# Reading a minibinder's interface with dihydrofolate reductase

Our target is dihydrofolate reductase, an enzyme of folate metabolism, here from an uncultured bacterium.

The target's sequence: MKISFVVALPRRGVMGKNNALPWHIPEDLKHFKSITSGKPVLMGRKTYESIGRPLPNRRNIVLSRNKEKLIPGVEIVSSIEEALSLLGSVQELCVIGGAEIFKLFEDKVTHLHITWVEKDIEGDIVFDTEFPWKHFKETSKEEHLQAPIPFVYVDYERL

Our starting binder, 93 residues long: ELERQREKEERLRAIIESGSRSDMFNFVMDMDDFDDFVERLLNLMSEAFELKYDSERSGGPSPAAARRIEELKEEQLELLERNEERREREERQ

Predicted starting complex, target first:
Amino acid sequence: MKISFVVALPRRGVMGKNNALPWHIPEDLKHFKSITSGKPVLMGRKTYESIGRPLPNRRNIVLSRNKEKLIPGVEIVSSIEEALSLLGSVQELCVIGGAEIFKLFEDKVTHLHITWVEKDIEGDIVFDTEFPWKHFKETSKEEHLQAPIPFVYVDYERL
Amino acid sequence: ELERQREKEERLRAIIESGSRSDMFNFVMDMDDFDDFVERLLNLMSEAFELKYDSERSGGPSPAAARRIEELKEEQLELLERNEERREREERQ
């Protein structure tokens, strides 16, 4: 099973705030939709609450210790092991955040779909500063430098 | 169709008025395709969100930042109005 991170990050040495990039780049939203459509998405409770509803055309999995409330259109799990068991023979899982969820999957992630935003952004850690980049190789790069906020899509695979 | 376009415009107006980042995200997730009008509108919304975000880190917006955020909201409403007027003209033809 592929386990992918889908996230936008600032390029110039500043980690983002809670919930990744603090604003949306229209082209990046299209890219996110293209990558995740038709695939299971997994997120933390805070990320789900920020979105406010299940993403359409996708299986939505929310990792939360509190399973007391059933949410239509969402599968709630309390651990990574439960999430993976629920998915069975699924080909790819898209992990979409936040920071705590990315950290939990750090040892299991196989692919990265990173949008590198070419703007300095100050803030909280979205992605662990100790993330093991050395265990990943770049496999694809697509530059969008003419966009109003320049960005680069870079895909990585675990070595 | 006409009803779908009116619903889109009403939804966009609500997003502009509320300034809701999550509603903008969800609007994009519901779309099949982007036209030039929506892309221009989303760029204005994104600039406003960036300024609001930077201002919160600094203890609130400066007078200049607050003015620009309001100008961006006005620009978004003007863009939406022009699109509504264009659609209404095309319907009469």

The site spans the target's helical residues P26, L29, K30, F32, K33, S50 and I51, along with loops carrying H24, R53, L55, P56, R58 and K119. Nothing here is measured in a lab: every structure and outcome is computed. All substitutions are in the binder, and each design is built on and compared with the best so far, the incumbent.

## 1. N26→R, L42→I, S46→H

In helix 2, N26 hydrogen-bonds to target R53 and the I51 backbone. In helix 3, L42 rests against target P26, and S46 bonds to the target's H24 backbone.

This variant is predicted to bind less favorably than the incumbent. It has no reliable pose. An arginine beside target R53 might be repelled, but any of the substitutions could be responsible.

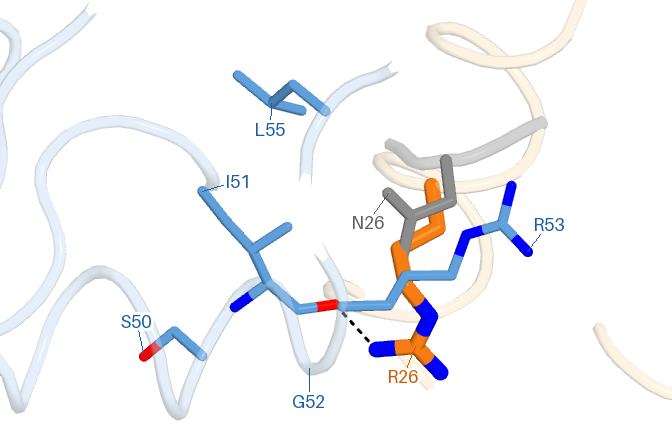
N26→R near target I51 and R53, with the old side chain gray, the new one orange and target residues blue. The close-ups each come from a single predicted structure, whose polar contacts are dashed; only those that persist from model to model count as bonds in the text.

## 2. M29→Q

M29, in helix 2, lies against target L29, F32, K33, L55 and P56, and its backbone bonds to K33.

We can label this substitution strongly affinity-enhancing in prediction, and it enters the incumbent. Glutamine keeps the F32 and P56 packing and the K33 bond, while adding hydrogen bonds to target R58 and the L29 backbone. This greasy-looking patch apparently holds polar partners that an amide can satisfy and methionine cannot.

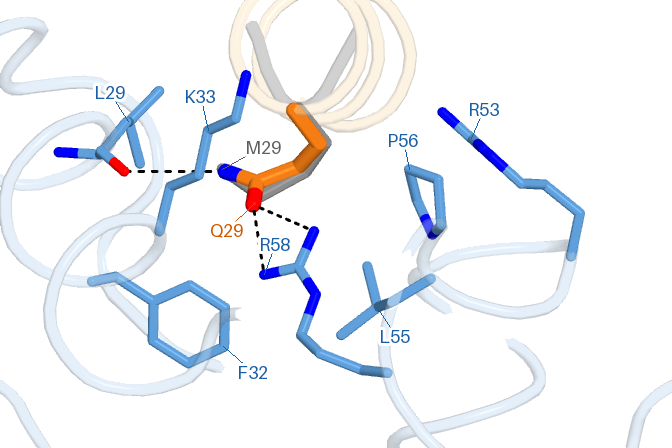
M29→Q among target L29, F32, K33, P56 and R58.

## 3. D30→E, S46→N, Y53→A

D30, in helix 2, forms a salt bridge with target R53. In helix 3, S46 touches target H24 and P26, and Y53 touches target I121.

Together, these substitutions are predicted to disfavor binding heavily. E30 keeps the bridge, N46 keeps the H24 bond and meets target W23 and I149, and A53 only grazes target P22. Binder M24 loses its packing on target H24 and P26, so the binder may sit differently.

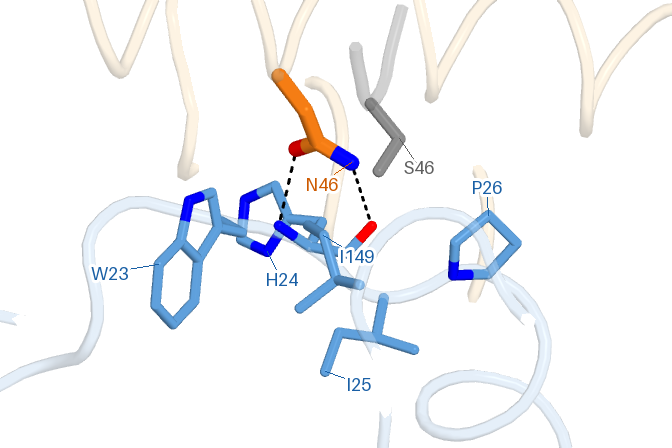
S46→N beside target W23, H24, P26 and I149.

## 4. S22→A, M31→I, E39→N

S22, in helix 2, now just brushes target S50 and I51. M31, in the following loop, bonds through its backbone to target K33, and E39 in helix 3 pairs with target K30.

The modelled complex binds more favorably, so we keep all three. A22 and I31 behave as before, N39 trades the salt bridge for a hydrogen bond, and binder D32 gains a salt bridge to target K33. That new pairing may help, though we cannot credit any one substitution.

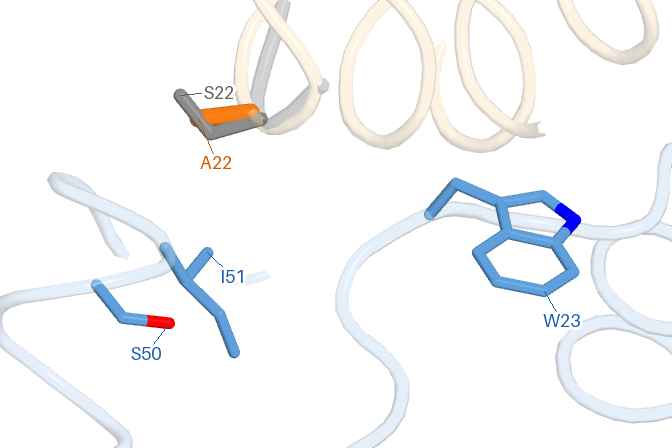
S22→A near target S50 and I51.

## 5. R21→Y, S46→T, R57→I

R21, in helix 2, lies against target P22 and H24. S46 holds the target's H24 backbone, while R57 in helix 3 scarcely reaches target E122.

The prediction marks this set as sharply affinity-reducing, with no dependable pose. Threonine and isoleucine branch close to the backbone and could strain helix 3, but that is a guess.

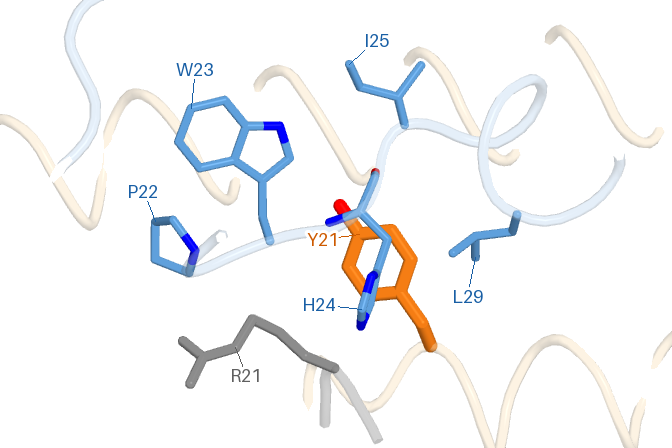
R21→Y, overlaid on the earlier design's pose, near target P22 and H24.

## 6. I16→L, R21→Q, E50→V

I16, in helix 1, has no lasting target contact, and R21 touches target P22 and H24. E50, in helix 3, salt-bridges target K119 and leans on I149.

These substitutions strongly disfavor binding in the model, and the pose becomes uncertain. Valine cannot pair with lysine, which is one plausible cost.

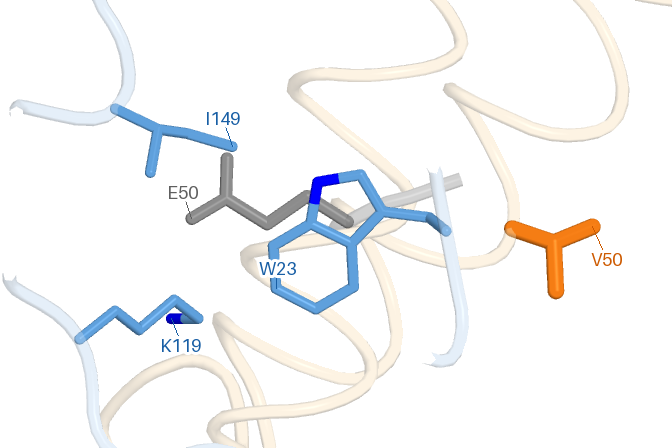
E50→V, overlaid on the earlier design's pose, near target K119 and I149.

## 7. L42→E, S46→D, E50→N

These positions share a face of helix 3: L42 meets target P26, S46 meets H24 and P26, and E50 meets K119 and I149.

From the simulations, this variant is expected to bind far less favorably than the incumbent, and it settles nowhere convincingly. We have probably put charge against a nonpolar proline while removing it from opposite a lysine.

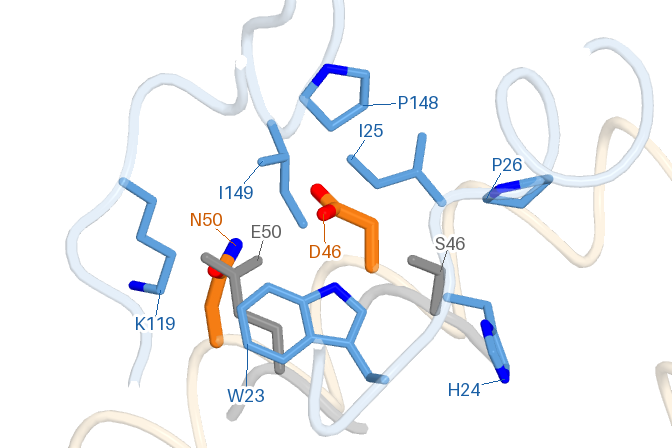
S46→D and E50→N, overlaid on the earlier design's pose, near target H24, P26 and K119.

## 8. Q29→W, D30→E, D54→W

Q29 touches target F32, K33, P56 and R58. D30 pairs with target R53, and D54 in helix 3 pairs with target K119.

The computed verdict is strongly affinity-reducing, without a trustworthy pose. Tryptophan may be too bulky at 29, and at 54 it cannot form a salt bridge.

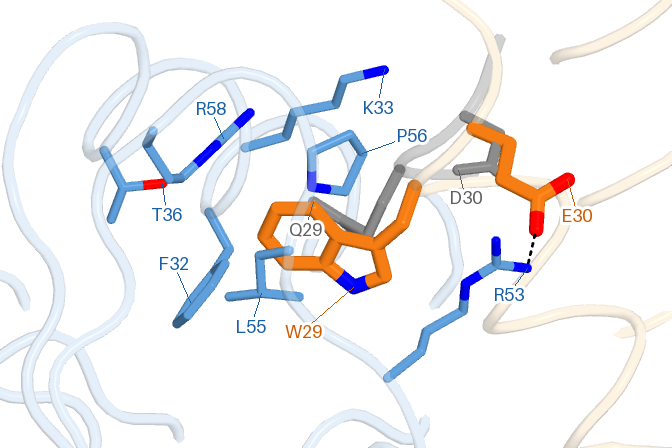
Q29→W and D30→E near target F32, R53, P56 and R58.

## 9. R21→P, L41→M, Y53→A

R21 rests on target P22 and H24. In helix 3, L41 makes no regular target contact, and Y53 now lies against target P22 and W23.

This combination is predicted to favor binding, and it becomes the incumbent. P21 still touches target H24, A53 grazes it, and M41 stays off the interface. Binder E50 gains a hydrogen bond to H24. Smaller side chains may let the binder settle around that histidine. Y53→A also appeared in design 3, so its company seems to matter.

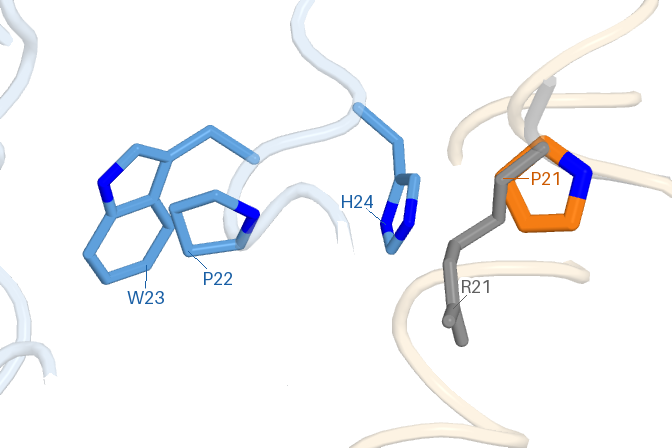
R21→P beside target P22, W23 and H24.

## 10. F34→L, A53→G, R57→K

F34, in the loop before helix 3, lies against target K30. A53 grazes target H24, and R57 touches target I121, close to the like charge of K119.

Modelled binding is less favorable than the incumbent's. L34 still meets K30, G53 has no persistent contact, and K57 only skims target K17, I121 and E122. Thinner packing, or a helix loosened by glycine, could explain it.

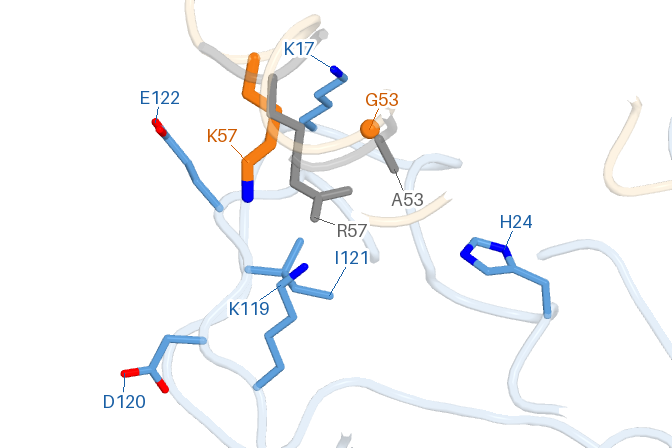
R57→K and A53→G near target K17, H24, I121 and E122.

## 11. D30→E

D30 forms the salt bridge to target R53.

We can call this substitution roughly affinity-neutral in prediction, and the incumbent stays. E30 keeps the bridge and reaches target P56, while binder N26 loses its hydrogen bonds to R53. Gains and losses may cancel. This suggests that D30→E was not the main trouble in designs 3 and 8.

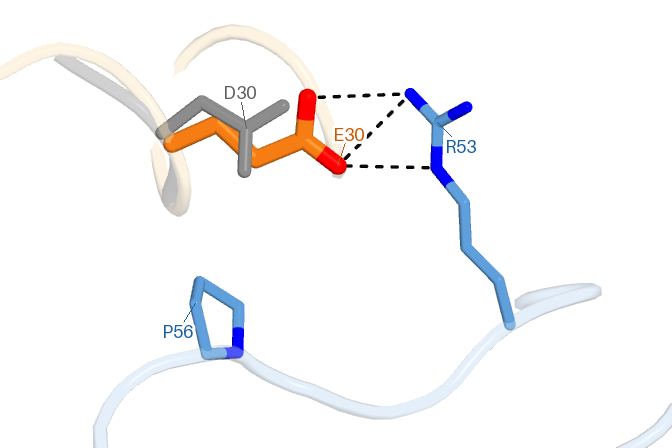
D30→E beside target R53 and P56.

## 12. L42→N

L42 rests against the ring of target P26.

Asparagine here is predicted to disfavor binding severely, leaving no credible pose. With a lone substitution, we can finally pin an effect on this position: proline seems to need a nonpolar partner. That fits the glutamate of design 7, and the isoleucine of design 1 hints that shape could matter too.

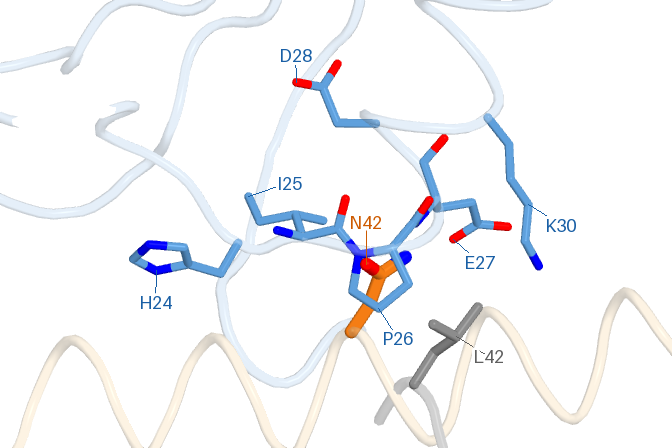
L42→N, overlaid on the earlier design's pose, near target P26 and K30.

## 13. Q29→L, F34→L, N39→D

Q29 bonds to target R58 and the L29 backbone while touching F32, K33 and P56. F34 and N39 both engage target K30.

This variant is predicted to bind much less favorably, and its placement is unresolved. Leucine, like methionine, lacks glutamine's amide, so design 2 makes position 29 our leading suspect.

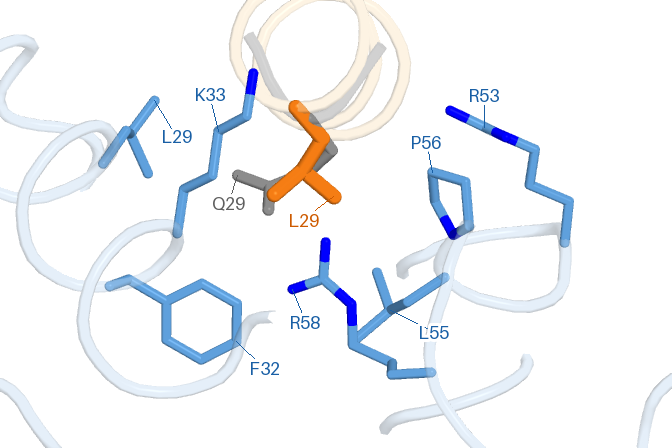
Q29→L among target L29, F32, P56 and R58.

## 14. F25→I, N26→T, F34→Q

F25, in helix 2, nestles among target L29, F32, I51 and L55. N26 bonds to target I51 and R53, and F34 covers target K30.

The prediction labels this set strongly affinity-reducing and offers no firm pose. Isoleucine may underfill the hydrophobic patch, and threonine may fall short of asparagine's partners, though we cannot separate these effects.

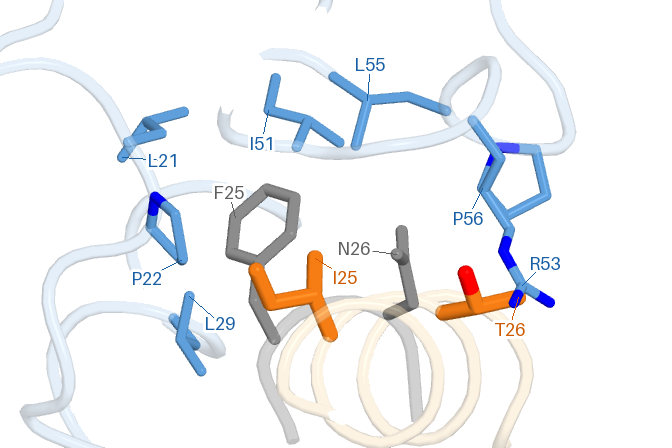
F25→I and N26→T near target L29, I51, R53 and L55.

## 15. M24→L

M24, in helix 2, touches target H24 and L29.

Leucine at this position disfavors binding in the model. It keeps L29 but loses H24, so methionine's longer, flexible chain probably spans the two better.

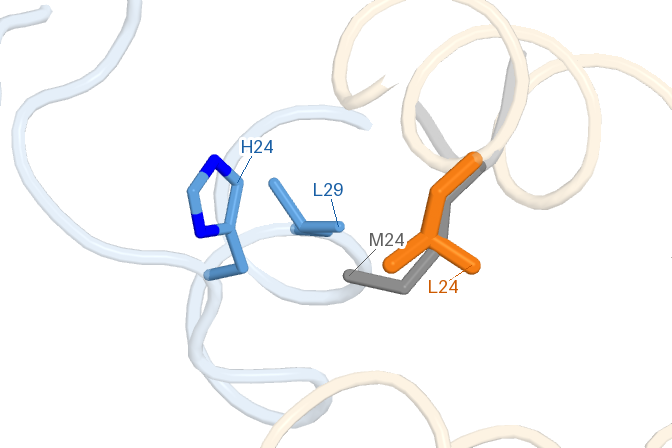
M24→L beside target H24 and L29.

## 16. D30→V

D30 pairs with target R53.

The valine variant is expected to bind less favorably than the incumbent. V30 only brushes target K33 and P56, the salt bridge disappears, and binder N26 loses its hydrogen bonds to R53. Glutamate also cost those bonds yet broke even, so the negative charge is probably what matters.

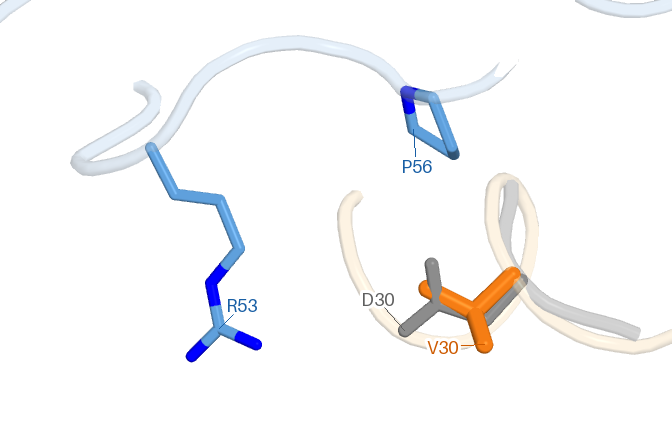
D30→V beside target R53 and P56.

## What this target wants

The best overall is design 9, carrying R21→P, S22→A, M29→Q, M31→I, E39→N, L41→M and Y53→A. Its modelled interface is confident, and it is predicted to bind far better than the start.

Its sequence: ELERQREKEERLRAIIESGSPADMFNFVQDIDDFDDFVNRMLNLMSEAFELKADSERSGGPSPAAARRIEELKEEQLELLERNEERREREERQ

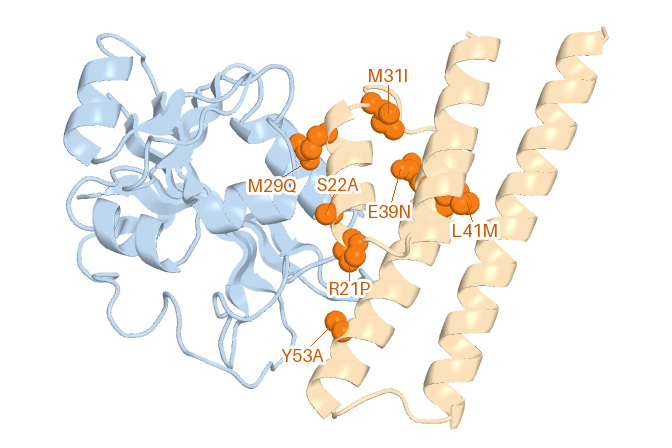
The whole final complex, target pale blue and binder pale orange, with side chains that differ from the start as orange spheres.

Substitutions made alone give our firmest lessons. The predictions favor glutamine at binder position 29, packing on target F32 and P56 while bonding to R58. They favor leucine at 42 against target P26, methionine at 24 across target H24 and L29, and either acid at 30 for target R53.

More tentatively, they favor keeping aromatic F25 in the target's hydrophobic patch, N26 by target I51 and R53, and small, polar S46 at the target's H24 backbone. Binder F34 and N39 cover target K30, D32 pairs with K33, and acids at 50 and 54 answer K119.

On these predictions, avoid a polar side chain at 42, a purely nonpolar one at 29, a shorter one at 24, and losing the charge at 30.